Reshaping an antibody against a LysR family regulator

The starting design is an antibody Fv that sits across helices and neighbouring strands of a LysR family transcriptional regulator from Gammaproteobacteria. Every structure and binding outcome here is computed, not measured.

Target sequence: MDQLRAIKYFSKVVETGSFTKAANAFKVPPSSLSRRVSDLEKSLGATLLKRSTRIVKLTEVGQVYYDDMQQVLDQIEQSKETVRSYQTTPMGRLRISSMVGFGEKNTATTVG

Starting design: VH: EVQLQQSGPVLVKPGASVKISCKASGYGFYNSVTHWVRQSNGKSLEWIGRISASDGDTSYKHNFKDKASLTVDKSSSTAYMELHSLTSEDSAVYYCARLLNFYWGQGTTLTVSS VL: QAVVTQESALTTSPGETVTLTCRSSTGAITDAHYVNWVQEKPDHLFTGLIAGTTIRNPGVPARFSGSLIGDKAALTITGAQTEDEAIYFCALRLEDRWVFGGGTKLTVL

Predicted structure:
């Protein structure tokens, strides 16, 4: 199971309140998006979304998971930007200047 | 700790534009949805619009479609609202909020004075 | 278009249970409206209490609960306290837009 993709799908369903709108945002069939979210729930052993024919609602654990996953997705994107900066930076090990609230808060003297 | 920090109060003349910032800290930004709301004369709240940080997708209340422009800067974890062609009727306190995550900024007071 | 109506004011006493309601001009409120409840304290201090009709924000006291009652959304404060004196707004998600109610001023005497 592509767990990252399933987390993104789940997050978009929460954001839009609709499996159909979320599926349109990713340009996939609604049934495919719904299946991947269900597979995510099975892998976690928890129901994140209560579904009826007309209603999509977060469960209590679903809200906690959503909040946590926004931070995880943010970290993944920040890590990608760090990797990309190594493609353009001669000194690839000097990268502390942009990390706010993580680790040391030193101003890197060589980045200036 | 405050998780949404807005820019300070603004006093401008009619016809001006202003850009209000909303910096997120201690919370994920990349896939967040920032909503903007105003409160006029300490009364009702009016939803202005929202922006999805992941793709920059926006939605506006009809009467704000030409008044407000929402943007994000992922590198600084900051959402922006620019307000155009200001009149005294735009004087209000403006908030950014994460309506799906319970968080509100502290508000930015905008005063449009002739 | 859609109008969201709340009681303008309610008065309660410490220890009492009080229920604030939220009503939509477009029909019954359901879980699809993703109802939020927000508290405003003096100096424009806004705190999100409830999202998705029933989900309490971590750190919000357990005396606050959200529900649907008939066609309305409700915020119930079980055992009100003096610090609960505030203005309470509900907000509904209508498709890709949000509509706020006019707010209820709760006085705790």
């Amino acid at each position: 199971m592509d767990q990252l993709r399933a987390i993104k799908y789940f997050s978009k369903v929460v954001e839009t309140g609709s499996f159909t709108k979320a599926a349109n945002a990713f340009k996939v069939p609604p049934s495919s998006l719904s299946r991947r979210v269900s597979d995510l729930e099975k892998s976690l052993g928890a129901t994140l979304l209560k579904r009826s024919t007309r209603i999509v609602k977060l469960t209590e654990v679903g809200q906690v998971y959503y909040d946590d996953m926004q931070q995880v997705l943010d970290q993944i994107e920040q890590s990608k930007e760090t990797v990309r900066s190594y493609q353009t930076t001669p000194m690839g090990r000097l990268r502390i200047s942009s990390m706010v609230g993580f680790g040391e808060k030193n101003t890197a003297t060589t980045v200036g | 700790e405050v998780q949404l920090q807005q820019s300070g109060p603004v006093l401008v003349k009619p016809g001006a534009s202003v850009k209000i910032s909303c910096k997120a800290s201690g919370y994920g930004f990349y896939n967040s949805v920032t909503h903007w709301v105003r409160q006029s004369n300490g009364k009702s709240l009016e939803w202005i619009g929202r922006i999805s940080a992941s793709d920059g997708d926006t939605s506006y209340k009809h009467n704000f479609k030409d008044k407000a422009s929402l943007t994000v800067d992922k590198s600084s974890s900051t959402a922006y609202m620019e307000l155009h062609s200001l009149t005294s009727e735009d004087s209000a306190v403006y908030y950014c909020a994460r309506l799906l995550n319970f968080y509100w900024g502290q508000g930015t007071t905008l005063t449009v004075s002739s | 278009q859609a109008v969201v109506t709340q009681e303008s004011a309610l008065t309660t006493s410490p220890g009492e249970t009080v229920t604030l309601t939220c009503r939509s001009s477009t029909g019954a409120i359901t879980d699809a409206h993703y109802v939020n409840w927000v508290q405003e304290k003096p100096d424009h201090l806004f705190t999100g209490l409830i999202a998705g009709t029933t989900i309490r924000n971590p750190g919000v006291p357990a005396r606050f609960s959200g529900s649907l009652i008939g066609d309305k959304a409700a915020l119930t404060i079980t055992g009100a306290q003096t610090e609960d004196e505030a203005i309470y707004f509900c907000a509904l998600r209508l498709e890709d837009r949000w509509v706020f109610g006019g707010g209820t001023k709760l006085t705790v005497l």

Antibody residues are marked HC for the heavy chain or LC for the light chain, and unmarked residues are the target's. Numbering runs sequentially along each chain. The first HC loop lies against Leu73, Asp74 and Glu77, the second meets Lys12 and Glu15, and the third reaches Val14, Gln63 and Asp67. The LC rests mainly on Ile55, Lys57, Leu58 and Gln63. Each mutant is compared with its parent, the best design so far.

Imagine a mutant with LC Ala32Val and LC Arg93Gln. How does its affinity compare? It is predicted to be higher, and this becomes the parent. LC Val32 sits against Ile55, which alanine only grazes, while LC Gln93 gives up a hydrogen bond to the Glu15 backbone. The pose shifts, and LC Asp31 moves its salt bridge from Lys57 to Lys50. Better hydrophobic contact may help, but neither swap can be credited alone.

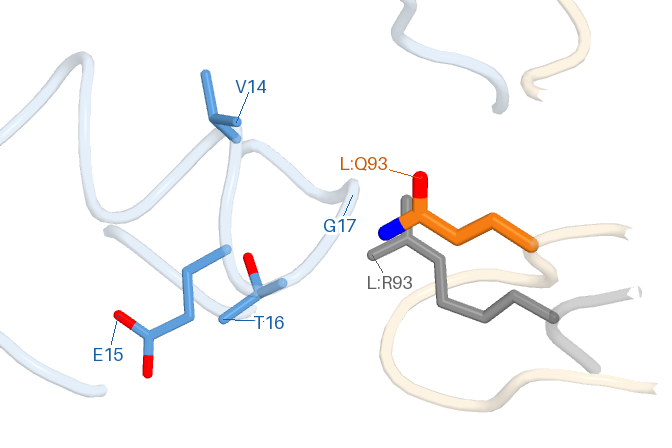
LC Arg93Gln, with the old side chain gray, the new one orange, and target Val14, Glu15, Thr16 and Gly17 blue. In every panel, a dashed line is a polar contact in that particular model; some don't hold up in repeat predictions, and the text doesn't count them.

Is binding tighter or looser after HC Tyr30Arg? Much tighter, by prediction, and the swap is kept. Both residues lie along the target helix and hydrogen-bond to Asp74 through their backbone, but arginine adds a salt bridge to it. A positive charge probably suits this acidic stretch, which also holds Glu77 and Glu81.

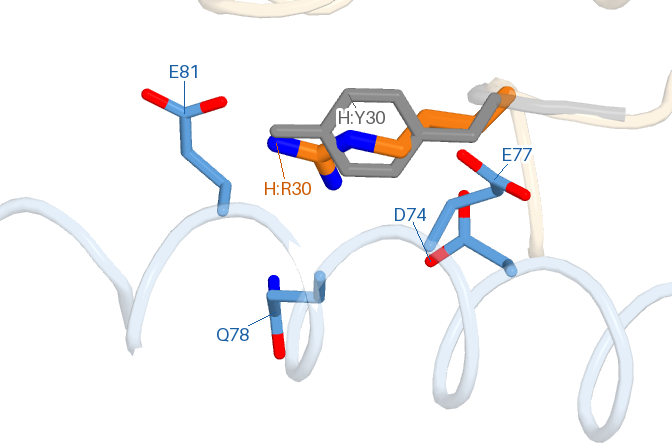
HC Tyr30Arg beside target Asp74, Glu77, Gln78 and Glu81.

Do HC Gly28Ile and HC Arg98Asp make a better binder? No, they are predicted to make a far worse one. In the parent, the HC Gly28 backbone hydrogen-bonds to Gln71, and HC Arg98 has no consistent target partner. The mutant cannot be placed reliably on the target, so contacts cannot assign the blame.

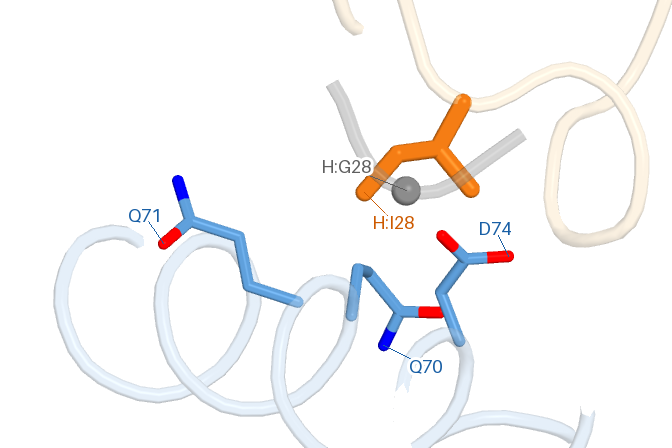
HC Gly28Ile with target Gln70, Gln71 and Asp74.

Would HC Gly28Asp alone make binding worse or better? Far worse, the prediction says, and again no trustworthy pose emerges. The loop may need glycine's small size or backbone freedom, which would fit the failure of both mutants that replace it.

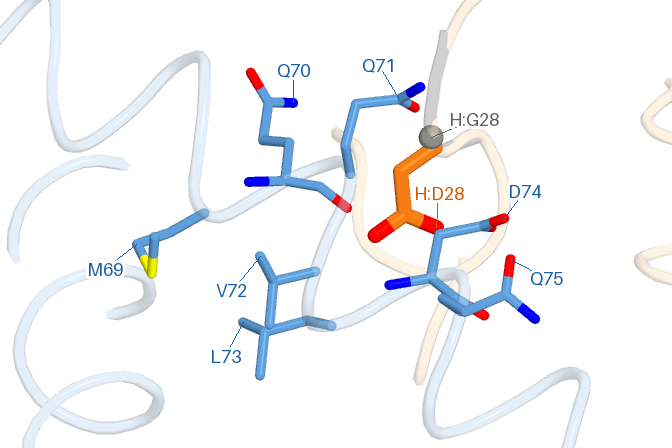
HC Gly28Asp laid onto the parent's pose, near target Gln70, Gln71, Asp74 and Gln75.

Would HC Val33Phe with HC Ser52Gly disrupt binding? Yes, modelled binding suffers badly. The phenylalanine extends valine's contact with Glu15 to Thr16, but glycine loses serine's hydrogen bonds to Lys12 and Glu15. The missing hydroxyl, the bulky ring or both could be responsible.

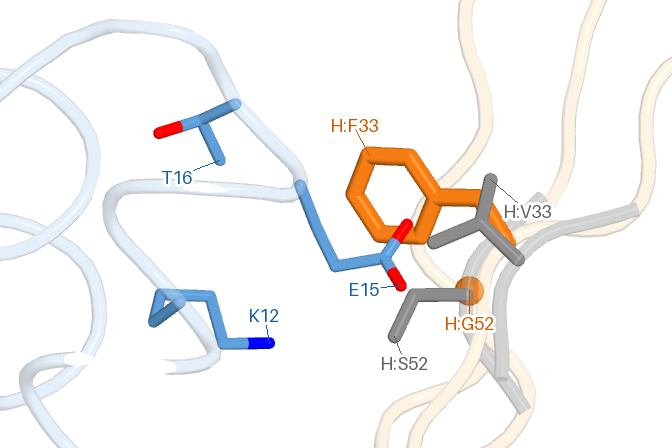
HC Val33Phe and HC Ser52Gly with target Lys12, Glu15 and Thr16.

How does HC Asn31Tyr rate as a modification? Most likely beneficial, by prediction, and it joins the parent. Tyrosine keeps asparagine's contact with Leu73 and gains a backbone hydrogen bond to Gln70. Its ring plausibly makes a better neighbour for the nonpolar leucine.

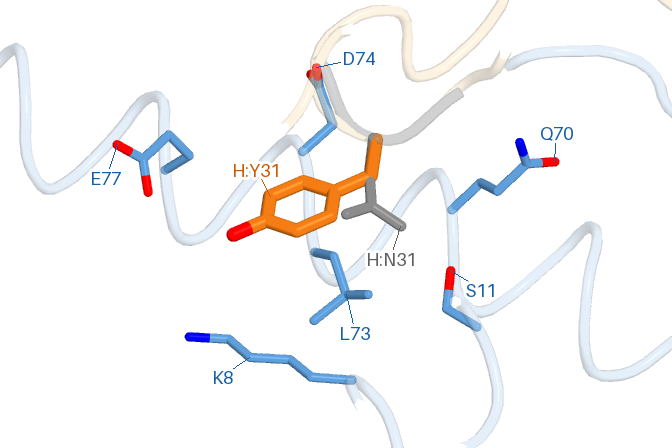
HC Asn31Tyr among target Lys8, Ser11, Gln70, Leu73 and Glu77.

Suppose the only change is LC Tyr34Trp. What happens to affinity? It is predicted to fall, so the parent stands. Both rings lie against Lys57 and Leu58, but tryptophan only touches Gln63 where tyrosine hydrogen-bonds to it. In this setting, that loss may outweigh a new backbone hydrogen bond from LC Asp31 to Lys57.

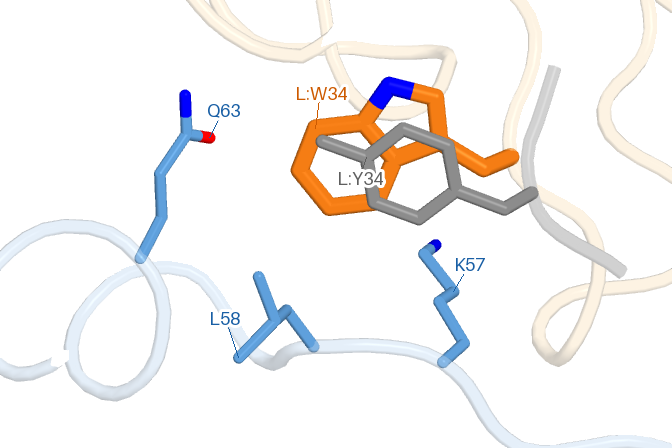
LC Tyr34Trp with target Lys57, Leu58 and Gln63.

Tighter or looser after HC Gly26Thr? Looser, as modelled. Glycine just brushes Gln71, and threonine makes no lasting contact, while Gln70 trades a hydrogen bond with HC Arg98 for one with HC Asn101. These contacts do not clearly explain the loss.

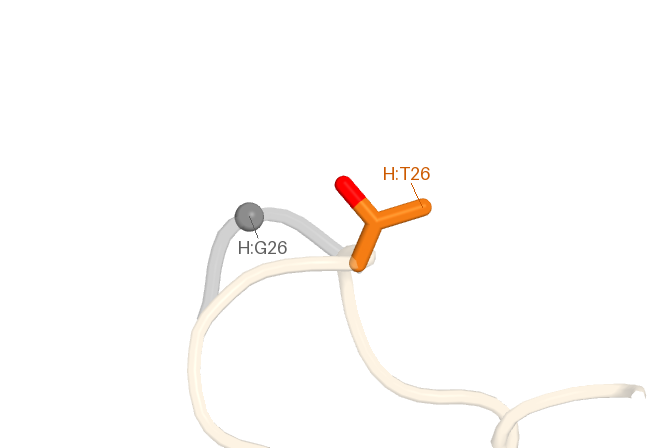
HC Gly26Thr, with the parent laid onto the new pose and no target residue near enough to draw.

Do HC Leu100Ile, LC Tyr34Trp and LC Gln93Arg together improve the binder? Yes, predicted binding improves, and all three carry forward. HC Ile100 nestles against Leu58, Gln63 and Tyr66, giving up leucine's Val14 contact and backbone bond to Gln63. LC Trp34 loses its predecessor's bond to Gln63 but reaches Val14, and the restored LC Arg93 hydrogen-bonds to the backbone of Val14 and Glu15, which glutamine only skims. HC Arg98 also gains a salt bridge to Asp67. Since the tryptophan hurts alone, its companions seem either to offset it or to change how it fits.

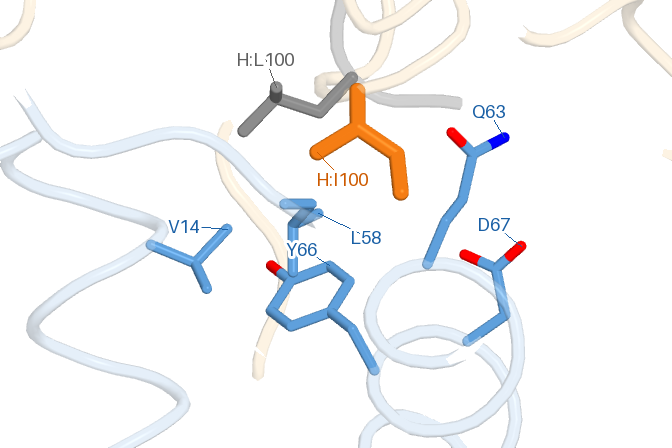
HC Leu100Ile with target Val14, Leu58, Gln63, Tyr66 and Asp67.

Would HC Ser32Tyr leave the antibody better or worse at binding? Much worse, by prediction. Serine scarcely reaches Gln70, whereas tyrosine presses against Tyr66 and Gln70 and hydrogen-bonds to Asp67. However, HC Phe29 and HC Arg30 lose their backbone bonds to Asp74, suggesting that the large ring levers the loop out of place.

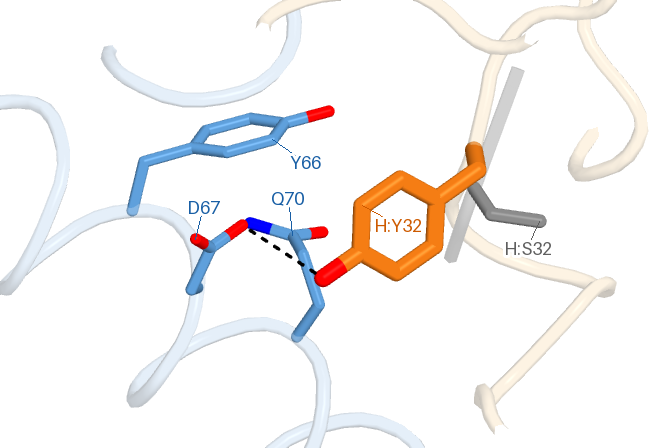
HC Ser32Tyr with target Tyr66, Asp67 and Gln70.

Does HC Tyr31Asp disturb binding? Yes, it is expected to weaken it. Aspartate keeps the Leu73 contact and forms hydrogen bonds to Ser11 and Gln70, but loses tyrosine's contact with Glu77 and brings a negative charge close to Glu15. Repulsion and the missing ring probably cost more than those bonds return.

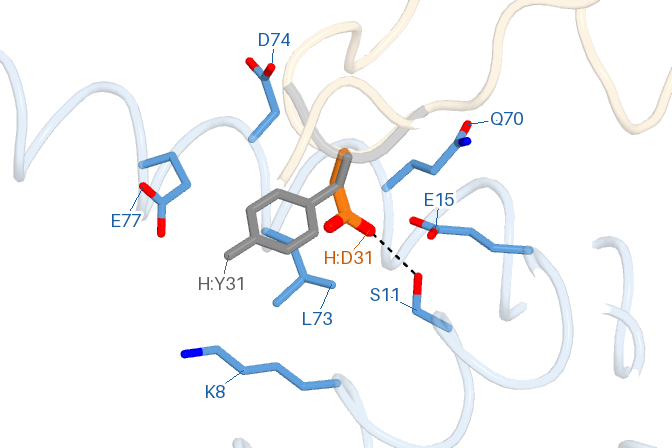
HC Tyr31Asp among target Ser11, Glu15, Gln70, Leu73 and Glu77.

What is the verdict on HC Ile100Val? Most likely neutral, according to the prediction, so the parent stays. The shorter valine still meets Leu58, Gln63 and Tyr66, which appears to be enough even though LC Trp34 loses touch with Val14.

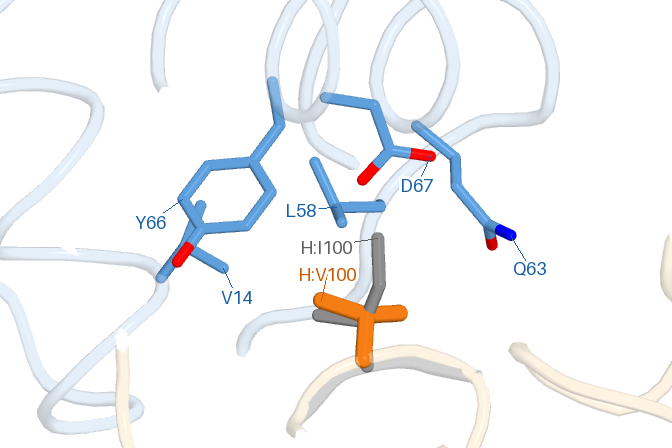
HC Ile100Val with target Val14, Leu58, Gln63 and Tyr66.

Picture the parent with just HC Ile100Leu. Where does its affinity land? Predicted affinity is roughly unchanged, and isoleucine stays. Leucine keeps Gln63 and Tyr66 and exchanges Leu58 for Asp67. This site seems to accept several aliphatic shapes, which suggests that the earlier triple mutant owes its gain mainly to the LC changes.

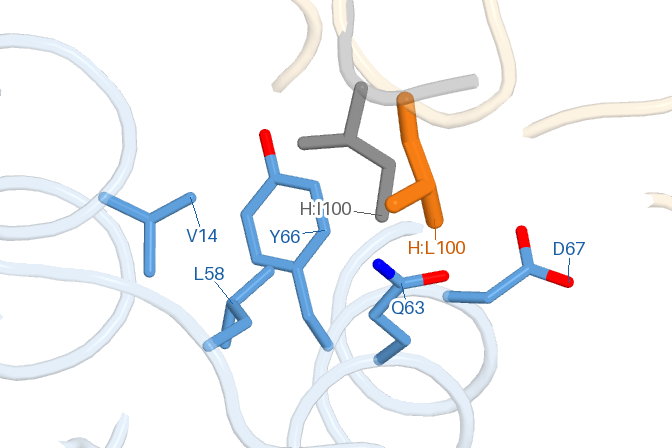
HC Ile100Leu with target Leu58, Gln63, Tyr66 and Asp67.

Does HC Ser54Thr tighten or loosen binding? Neither, really, in the prediction, and it is not kept. Serine hydrogen-bonds to Lys12 and threonine to Glu15, so one polar contact apparently stands in for another.

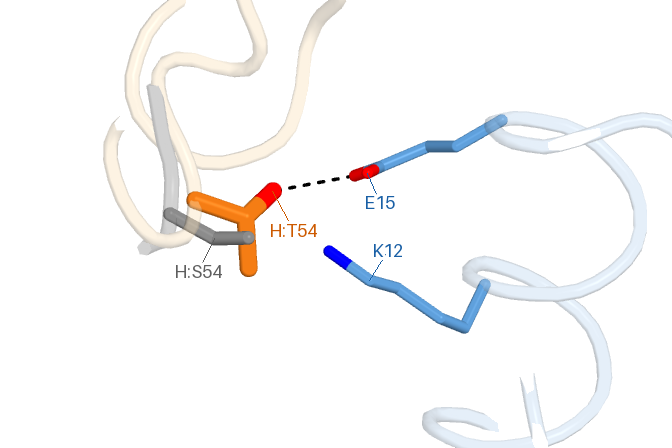
HC Ser54Thr with target Lys12 and Glu15.

Is the binder any better with HC Phe29Leu and HC Arg30Pro? No, it is predicted to be far worse. Both backbone hydrogen bonds to Asp74 disappear, along with arginine's salt bridges to Asp74 and Glu81. Proline has neither a backbone NH nor a charge, making it a natural suspect, though the leucine may contribute.

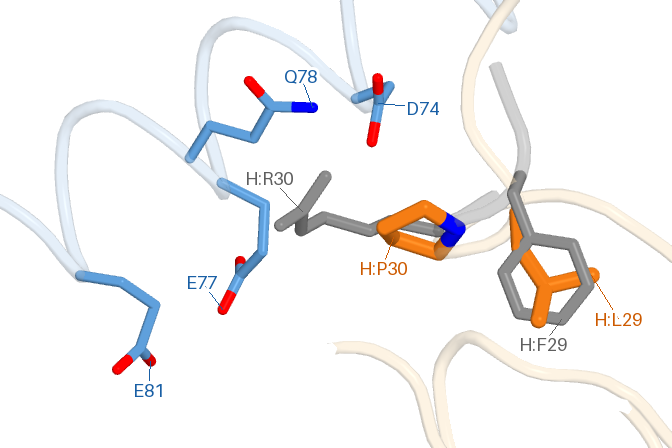
HC Phe29Leu and HC Arg30Pro beside target Asp74, Glu77, Gln78 and Glu81.

Would LC Asp96Thr help or hurt? Modelled binding is neither better nor worse, and aspartate stays. Threonine preserves the backbone-to-backbone hydrogen bond with Thr16 and rests against Lys21 in place of a salt bridge. That charge pair seems dispensable, perhaps because LC Glu95 gains contact with Ser18 and Lys21.

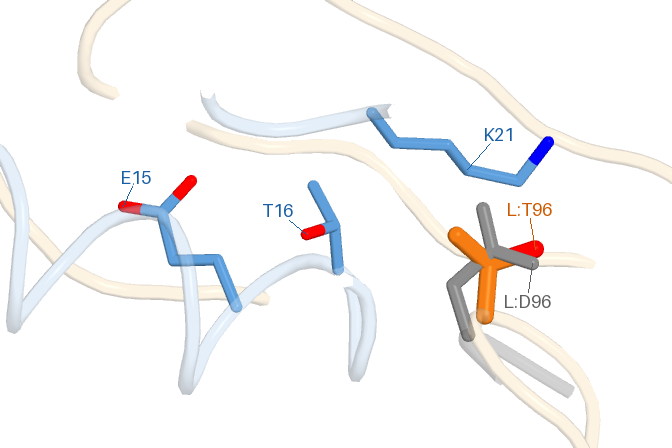
LC Asp96Thr with target Glu15, Thr16 and Lys21.

Would HC Ser32Gly disrupt binding? No, predicted binding looks undisturbed, and the parent is retained. Either residue only grazes Gln70. Set beside the tyrosine result, this suggests that smallness matters more here than the hydroxyl.

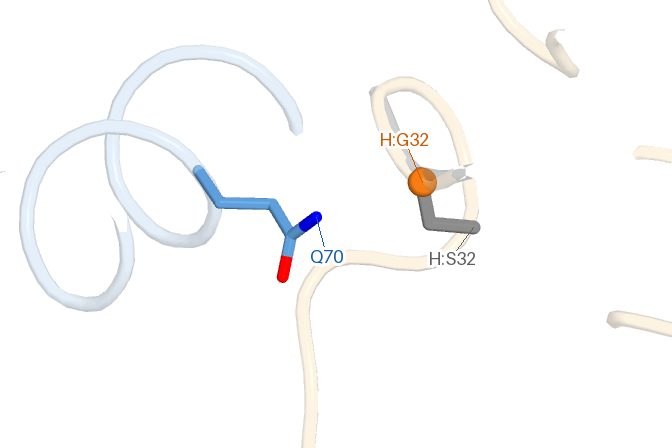
HC Ser32Gly near target Gln70.

How do HC Arg30Tyr, HC Ser54Phe and LC Asp96Leu rate together? Most likely very harmful, by prediction. HC Tyr30 forfeits the salt bridges to Asp74 and Glu81, HC Phe54 exchanges a hydrogen bond to Lys12 for contact with Phe26, and LC Leu96 loses the Thr16 backbone bond and Lys21 salt bridge. Arginine's earlier advantage over tyrosine suggests that its removal matters, but the shares cannot be separated.

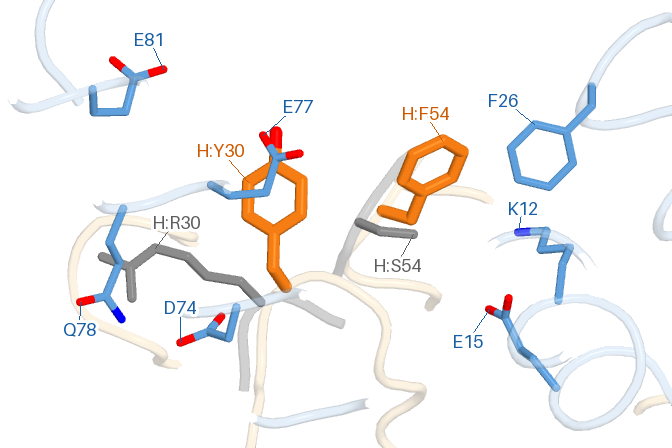
HC Arg30Tyr and HC Ser54Phe with target Lys12, Phe26, Asp74 and Glu81.

The best design overall carries HC Tyr30Arg, HC Asn31Tyr, HC Leu100Ile, LC Ala32Val and LC Tyr34Trp, with LC Arg93 back as it began. It is predicted to bind far better than the start, through a confidently modelled interface.

Final design: VH: EVQLQQSGPVLVKPGASVKISCKASGYGFRYSVTHWVRQSNGKSLEWIGRISASDGDTSYKHNFKDKASLTVDKSSSTAYMELHSLTSEDSAVYYCARLINFYWGQGTTLTVSS VL: QAVVTQESALTTSPGETVTLTCRSSTGAITDVHWVNWVQEKPDHLFTGLIAGTTIRNPGVPARFSGSLIGDKAALTITGAQTEDEAIYFCALRLEDRWVFGGGTKLTVL

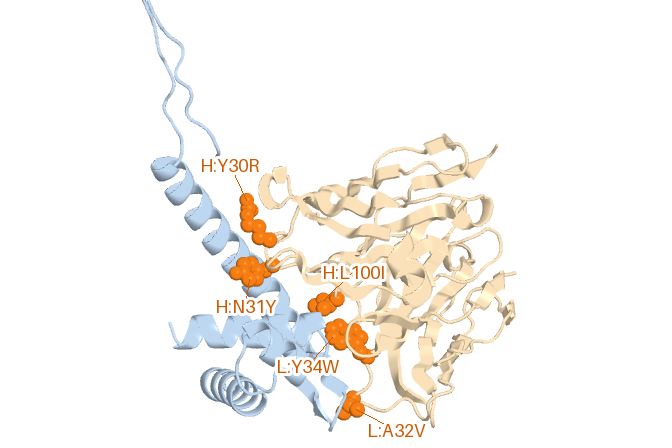
The whole final complex, with the target pale blue, the binder pale orange and side chains that differ from the start as orange spheres.

So what does this target want from a binder? The predictions most clearly favor arginine at HC 30, facing Asp74 and Glu81, with the backbones of HC 29 and HC 30 bonded to Asp74. Around that anchor they prefer tyrosine at HC 31, glycines at HC 26 and HC 28, and a small residue at HC 32.

Elsewhere, the favored design offers small hydroxyl side chains at HC 52 and HC 54 to Glu15 and Lys12, HC Arg98 to Asp67, and LC Arg93 to the backbone of Val14 and Glu15. Nonpolar contact comes from LC Val32 on Ile55 and from isoleucine, valine or leucine at HC 100. Tryptophan at LC 34 fares well only in designs that also have LC Arg93, while LC 96 accepts aspartate or threonine, both of which keep the Thr16 backbone bond.

The predictions argue against negative charge at HC 31, bulk at HC 32, replacing the first HC loop's glycines, and any new contact bought at the expense of the bonds to Asp74.